# A nanobody against ribosomal protein bL21

A glutamate in a loop, flanked by an isoleucine and a valine, marked the site on large ribosomal subunit protein bL21 where this nanobody was modelled. Every structure and every change in binding described here was predicted, not measured.

Target sequence: MYAVFQSGGKQHRVAEGQTVRLEKIEVAPGESVEFGDILMVSNGEDVKIGTPFVSGGKVTAEVVTHGRGEKVKIVKFRRRKHSRTQMGHRQWFTEVKITGISA

Starting nanobody: QVQLQESGGGSVQAGGSLTLSCAASGYIDESWNMGWFRQAPGKENEGVAAIYRREGAITYADSVKGRFTISRDNAKDTVYLRMNSLKPEDTAIYYCASSRRFDLRNNDADYWGQGTQVTVSS

Predicted starting complex, target first:
Amino acid sequence: MYAVFQSGGKQHRVAEGQTVRLEKIEVAPGESVEFGDILMVSNGEDVKIGTPFVSGGKVTAEVVTHGRGEKVKIVKFRRRKHSRTQMGHRQWFTEVKITGISA
Amino acid sequence: QVQLQESGGGSVQAGGSLTLSCAASGYIDESWNMGWFRQAPGKENEGVAAIYRREGAITYADSVKGRFTISRDNAKDTVYLRMNSLKPEDTAIYYCASSRRFDLRNNDADYWGQGTQVTVSS
């Protein structure tokens, strides 16, 4: 069984037990969250497709941690000589573990 | 400016149900999260439920999990709190709140409603 849900303008294909990094959600590690913007749910033979969301669809997860992602490298050409400036920009994320899928 | 108006409070017997509404008006978009806090007599304000609109995420306080359901009307800036299996301990003033950074553990939201009383008699 898997689901595709929408969070933070992105789509995530998940199965129970999987961890996934999402846009930051202000919920403490160890706490539960639910996602209701479910685009599809597949139970092998039974596939439900949302219009746009599956009625009664739900994905539950537990917050594992929050963090900042890897820096986005911004390489600027400043001189003809050996010179490179890297500027980091980190995106905050929330890592969750999928605990349930229903529809 | 954002304004929040709660409705739906009242008195019920233990085991009963109520649904609270919170209508938001003014300039508000998906970046504003909404939720419910409550303050029982003689107690600190506590978070009840939150909906993270852009993320599509919902969370609940442990004390209400399985009994309360938060939802929204996608066509309106309205959030609902459906409260089932009510207990005397749920008696409180319920406040709607909205903030870009919304955390049920933090009572520092940007906008608050005036509150609606919920009374559960045994």
């Amino acid at each position: 069984m898997y689901a595709v849900f929408q969070s933070g303008g992105k789509q995530h294909r998940v199965a129970e037990g999987q961890t996934v990094r999402l846009e930051k959600i202000e919920v403490a590690p160890g706490e539960s969250v639910e996602f209701g913007d479910i685009l599809m749910v597949s139970n092998g033979e039974d596939v439900k497709i949302g219009t746009p969301f599956v009625s009664g669809g739900k994905v539950t997860a537990e917050v594992v941690t929050h963090g900042r992602g890897e820096k986005v490298k911004i390489v600027k050409f400043r001189r003809r000589k050996h010179s490179r400036t890297q500027m980091g920009h980190r995106q905050w994320f929330t890592e969750v573990k999928i605990t349930g899928i229903s529809a | 400016q954002v304004q929040l108006q709660e409705s739906g409070g009242g008195s019920v017997q233990a085991g009963g149900s109520l649904t609270l509404s919170c209508a938001a008006s003014g300039y508000i978009d998906e970046s504003w999260n909404m939720g419910w806090f409550r303050q029982a007599p003689g107690k600190e304000n506590e978070g009840v439920a939150a909906i993270y609109r852009r993320e599509g995420a919902i969370t609940y306080a442990d004390s209400v999990k399985g009994r309360f359901t938060i939802s929204r009307d996608n066509a309106k800036d309205t959030v609902y709190l459906r409260m089932n299996s009510l207990k005397p301990e749920d008696t409180a003033i319920y406040y709607c709140a909205s903030s870009r950074r919304f955390d049920l553990r933090n009572n520092d939201a940007d906008y608050w409603g005036q509150g609606t009383q919920v009374t559960v008699s045994s």

Residues are numbered sequentially along each chain, without an antibody scheme. The target's glutamate, E26, faced the binder's CDR3, while CDR2 lay across target I25, V27 and F35. Each round altered the parent sequence, meaning the best design up to that point.

## CDR2 and the hydrophobic patch

Round 1 combined I58M and F102L. Binder I58 had shared a backbone hydrogen bond with target E34, and F102 had grazed E26. Predicted affinity rose, and both swaps were kept. M58 retained the bond and added packing against E34 and F35, while binder R54 gained a salt bridge to target E23, which also came near binder E55. The added packing may have helped, but neither swap was tested alone.

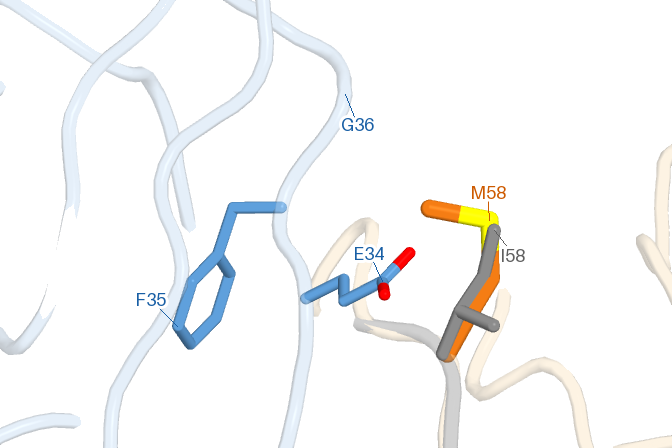
I58M beside target E34, F35 and G36, with the old side chain in gray, the new one in orange and target residues in blue. Dashes in these pictures mark polar contacts in a single prediction; the description keeps to bonds found in a majority of the models.

Round 2 tried A57F, at an alanine that rested on target F35. Predicted affinity fell steeply. No reliable binding pose emerged, possibly because the ring had too little room.

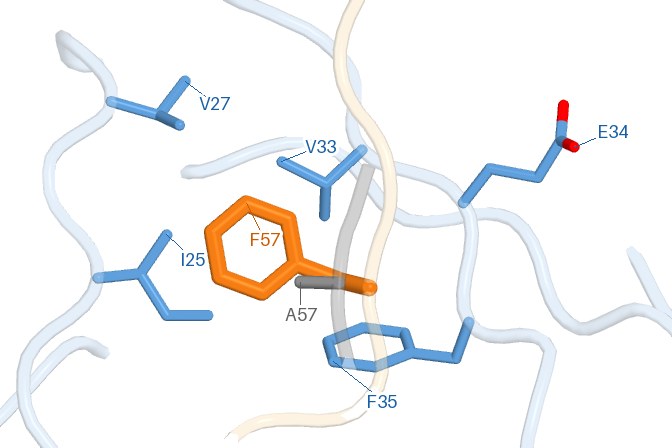
A57F with target I25, V27, V33, E34 and F35.

Round 3 paired Y52N with A57K. Binder Y52 had covered target I25 and V27 and hydrogen-bonded to the E26 backbone, while A57 had touched F35. The pair was computed to be highly unfavorable. The complex could not be modelled with confidence, and either the lost ring or a charge in the hydrophobic patch could have been responsible.

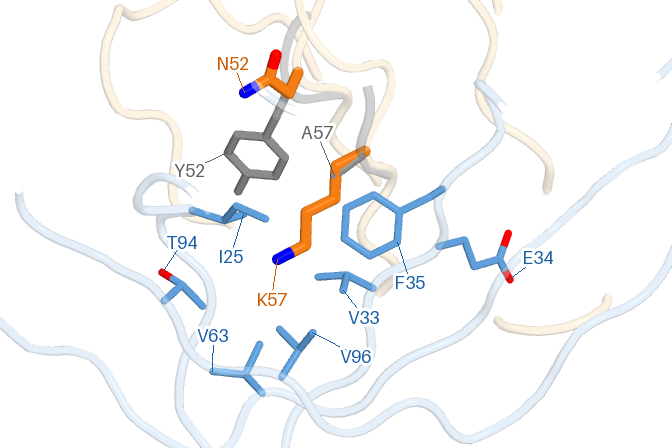
Y52N and A57K laid onto the parent's pose, with target residues including I25, V33, E34 and F35.

Round 4 changed the same tyrosine alone, with Y52E. Predicted affinity decreased sharply, and the pose was again uncertain. Glutamate probably made a poor cover for target I25 and V27, especially beside the acidic E26.

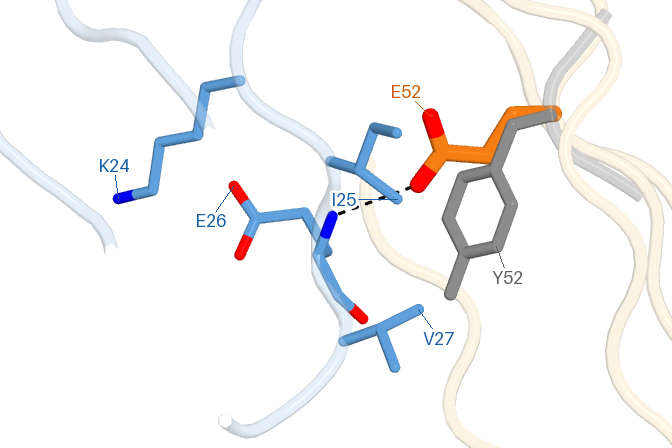
Y52E with target K24, I25, E26 and V27.

## The flanks of the patch

In round 5, R54N replaced an arginine that lay against target G8, bonded to it backbone to backbone, and formed a salt bridge with E23. Predicted affinity fell a long way. No dependable pose was found; asparagine may have been too short to preserve the side-chain contacts.

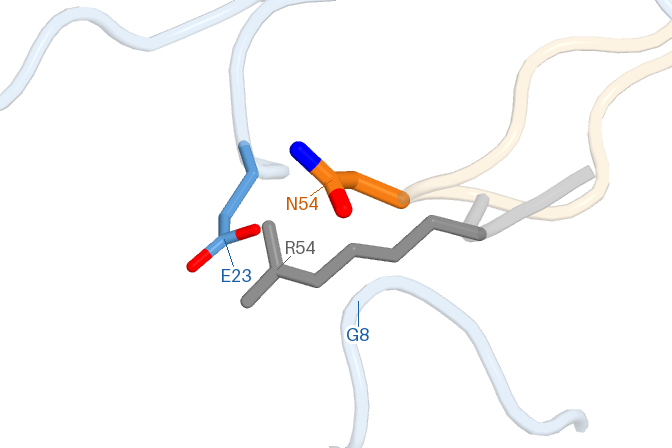
R54N with target G8 and E23.

Round 6 made R105V in CDR3, where the arginine had leaned on target A28. The swap was computed to be unfavorable. Valine held no lasting contact with the target, presumably for lack of reach.

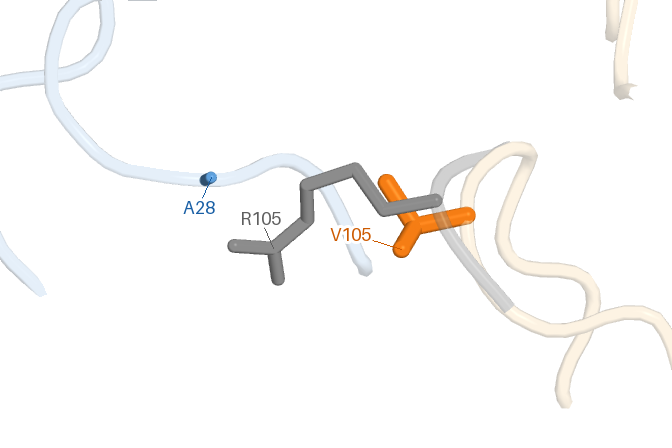
R105V with target A28.

Round 7 introduced D103R, at an aspartate that sat against the like-charged target E26. Predicted affinity increased, and the swap joined the parent sequence. R103 formed a salt bridge with E26, binder Y52 and A57 gained packing on E26 and I25 respectively, and binder D62 no longer lay near target E31. Relief of charge repulsion was a likely cause.

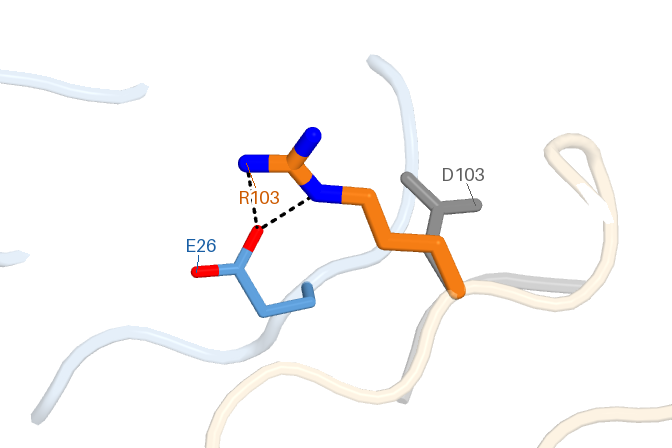
D103R with target E26.

## The CDR2 turn, between target E23 and D37

Round 8 combined G56Y and L102F. Binder G56 had only brushed the target stretch from E34 to D37, and L102 had skimmed E26. Predicted affinity decreased greatly. Y56 pressed on D37 and made a backbone hydrogen bond with G36, but binder R54 lost its bond to G8 and its bridge to E23. F102 still hardly met the target, which suggested, without proving, that the tyrosine had disturbed the turn.

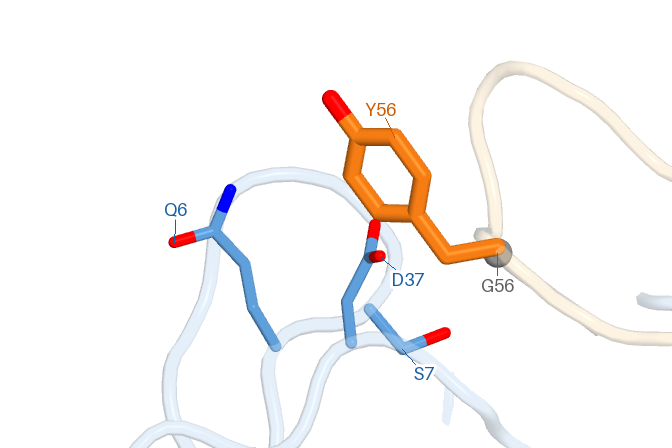
G56Y with target Q6, S7 and D37.

Round 9 changed only that lightly engaged glycine, with G56V. The swap was computed to be strongly unfavorable. Valine met target D37, while binder A57 lost its packing on I25, and M58 its packing on E34 and F35. A side chain here seemed to displace its neighbors.

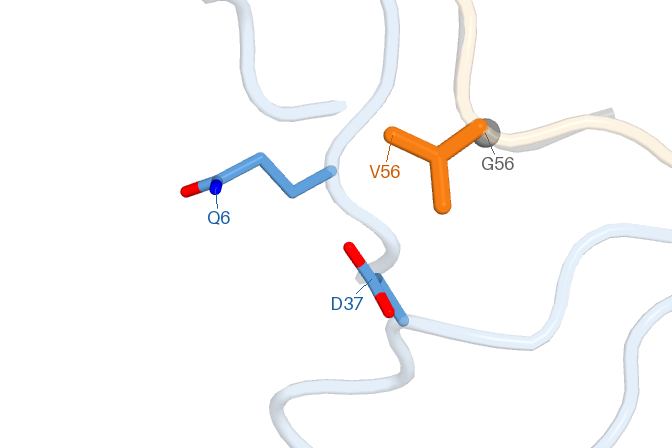
G56V with target Q6 and D37.

Round 10 made E55Q. The binder's glutamate had touched target I25, bonded through its backbone to S7, and lain near the negative E23. Predicted affinity rose sharply, and the swap was carried forward. Q55 kept the S7 and I25 contacts, added a hydrogen bond to the K24 backbone, and settled against E23, as did binder R54. Removing the charge while keeping the shape probably allowed a closer fit, outweighing the loss of binder M58's contact with F35 and of a salt bridge between binder R72 and target D37.

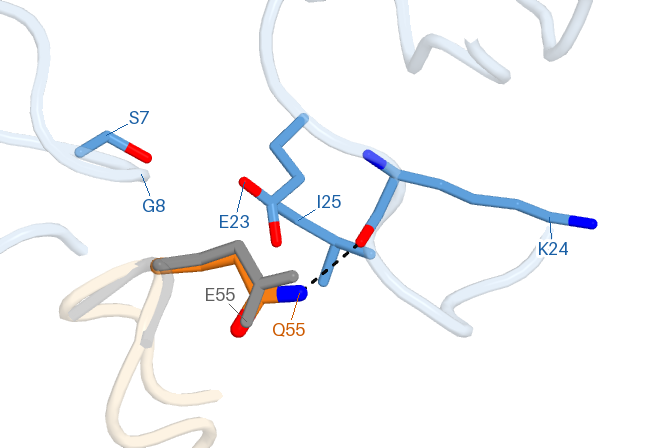
E55Q with target S7, G8, E23, K24 and I25.

Round 11 tried Q55Y, replacing the glutamine that made those contacts. Predicted affinity fell heavily. Tyrosine reached target G8 and hydrogen-bonded to E23, but gave up I25 and K24, and binder R54 lost its hold on E23. The ring apparently took E23 at the arginine's expense.

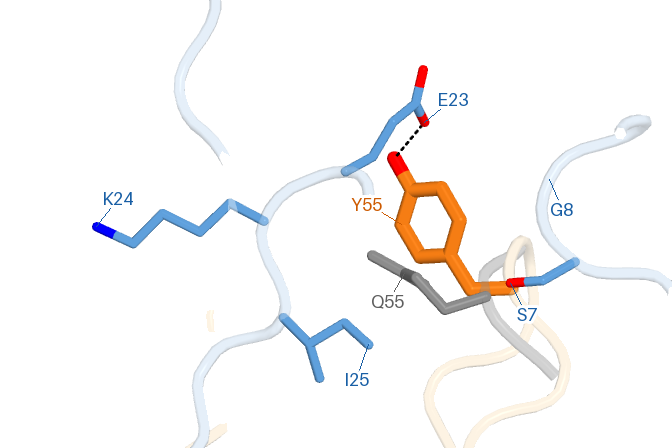
Q55Y with target S7, G8, E23, K24 and I25.

Round 12 introduced G56N, at a glycine that by then shared a backbone hydrogen bond with target G36. Predicted affinity decreased. Asparagine touched and hydrogen-bonded to D37 instead, which seemingly did not repay the lost backbone fit.

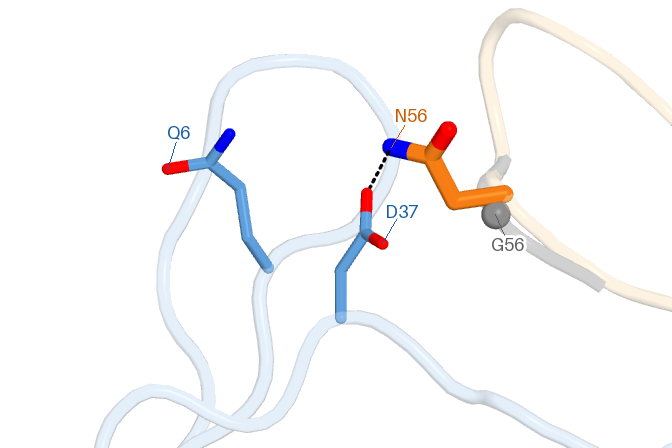
G56N with target Q6 and D37.

Round 13 applied G56V to the same G36-bonded glycine, now in the parent sequence carrying Q55. It was computed to be unfavorable. Valine lay against target D37 without the G36 bond, consistent with a cramped turn.

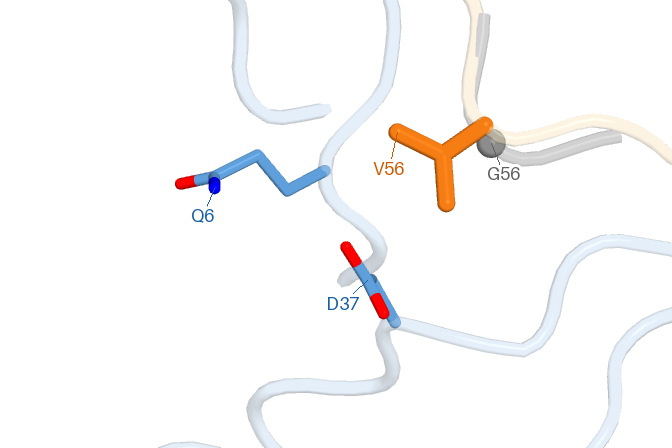
G56V in the Q55 parent, with target Q6 and D37.

Round 14 replaced that glycine through G56E, and predicted affinity fell. The G36 bond disappeared, and glutamate met the like charge of target D37. Repulsion may have contributed, but neutral replacements had also fared poorly, so glycine's small size or backbone freedom was the likelier common factor.

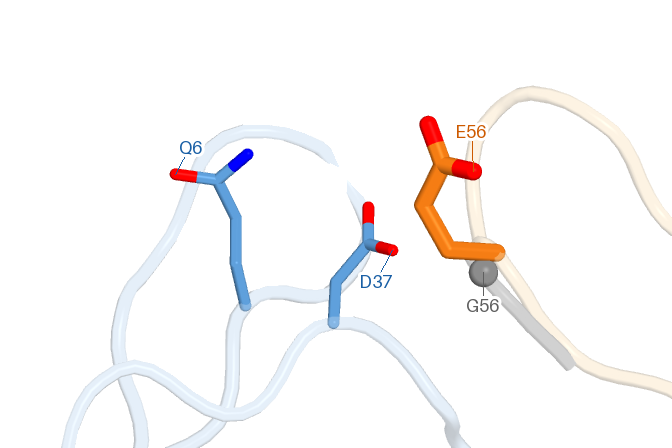
G56E with target Q6 and D37.

Round 15 made R54Y, at the arginine that bonded to the target's G8 backbone and paired with E23. Predicted affinity was essentially unchanged, and the parent sequence stood. Tyrosine kept the backbone bond, added another hydrogen bond to G8, and packed against G8 and E23. Set beside R54N, this suggested that a large side chain could make up for the missing salt bridge.

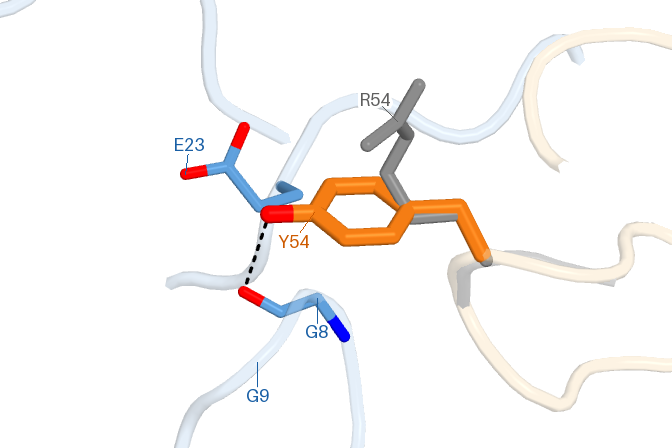
R54Y with target G8, G9 and E23.

## CDR3 and the surface around target E26

Round 16 combined A57K and R105L. Binder A57 had nestled against target I25 and F35, while R105 had lain on A28 and formed a salt bridge with E31. The pair was computed to be very unfavorable, and no trustworthy pose remained. Crowding by lysine and the lost bridge were both plausible causes, and could not be separated.

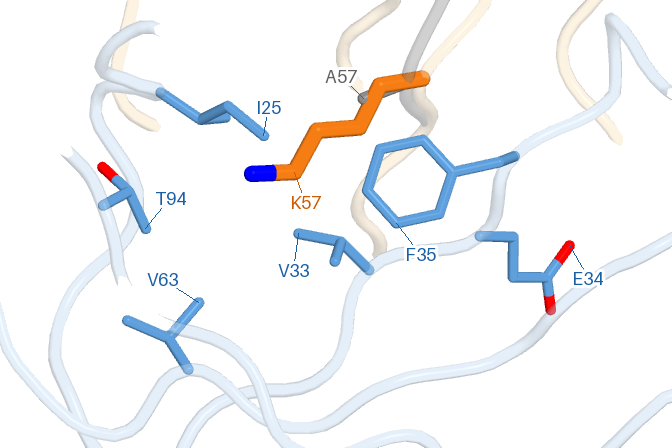
A57K laid onto the parent's pose, with target residues including I25, V33, E34 and F35.

Round 17 tried R103S, at an arginine salt-bridged to target E26. Predicted affinity held about level, and R103 was retained. Serine scarcely reached E26, implying that round 7 had owed more to removing aspartate than to adding a bridge.

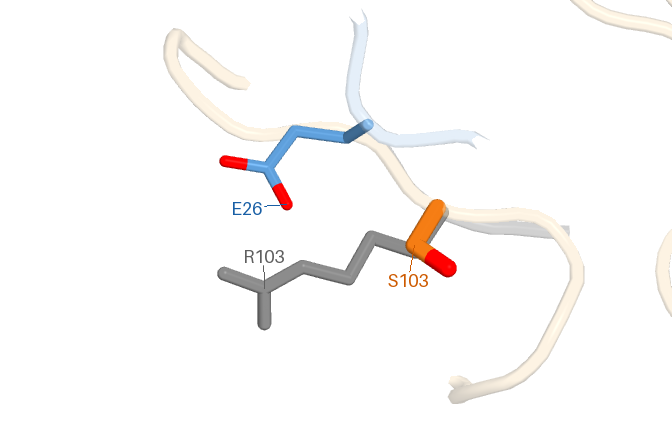
R103S with target E26.

Round 18 paired R101G with R103H. Both binder arginines had formed salt bridges with target E26, with R101 also near the positive K24. Predicted affinity decreased. H103 touched and hydrogen-bonded to E26, but G101 made little contact. Since position 103 had tolerated serine, losing R101, or both bridges together, was the probable cost.

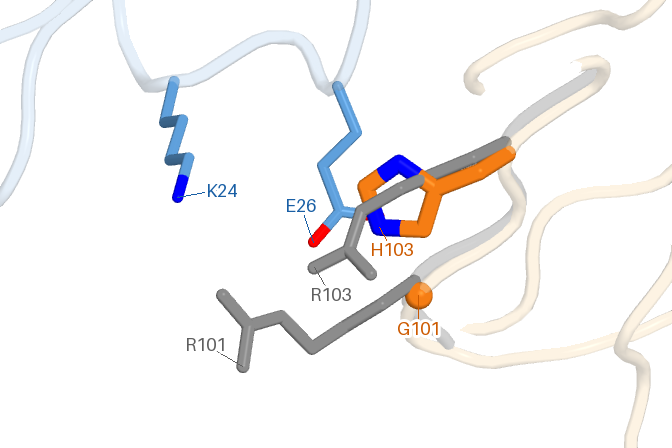
R101G and R103H with target K24 and E26.

## The interface as a whole

The best design came from round 10 and carried E55Q, I58M, F102L and D103R. Its predicted affinity was far above that of the starting nanobody, and its interface was modelled with confidence.

Final nanobody: QVQLQESGGGSVQAGGSLTLSCAASGYIDESWNMGWFRQAPGKENEGVAAIYRRQGAMTYADSVKGRFTISRDNAKDTVYLRMNSLKPEDTAIYYCASSRRLRLRNNDADYWGQGTQVTVSS

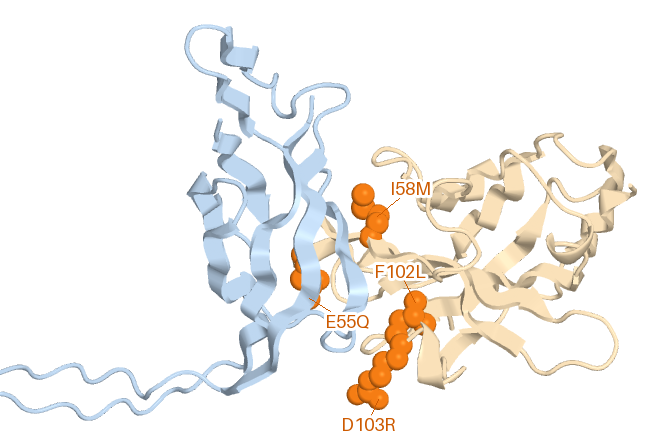
The final complex, with the target in pale blue, the binder in pale orange and side chains that differ from the start as orange spheres.

The predictions favored a CDR2 held by hydrogen bonds from its backbone to target S7, G8, E34 and G36. Over the hydrophobic patch, they preferred an aromatic tyrosine at binder position 52 and a small alanine at 57, with methionine at 58 supported only as part of a pair. In the turn, they favored a large arginine or tyrosine at 54, a neutral glutamine at 55 and glycine at 56. In CDR3, they favored a long arginine at 105 and at least one positive partner for target E26, with arginine or serine acceptable at 103 while R101 remained. They disfavored acidic side chains facing target E23, E26 or D37, added bulk at binder positions 55 to 57, and loss of the ring at 52.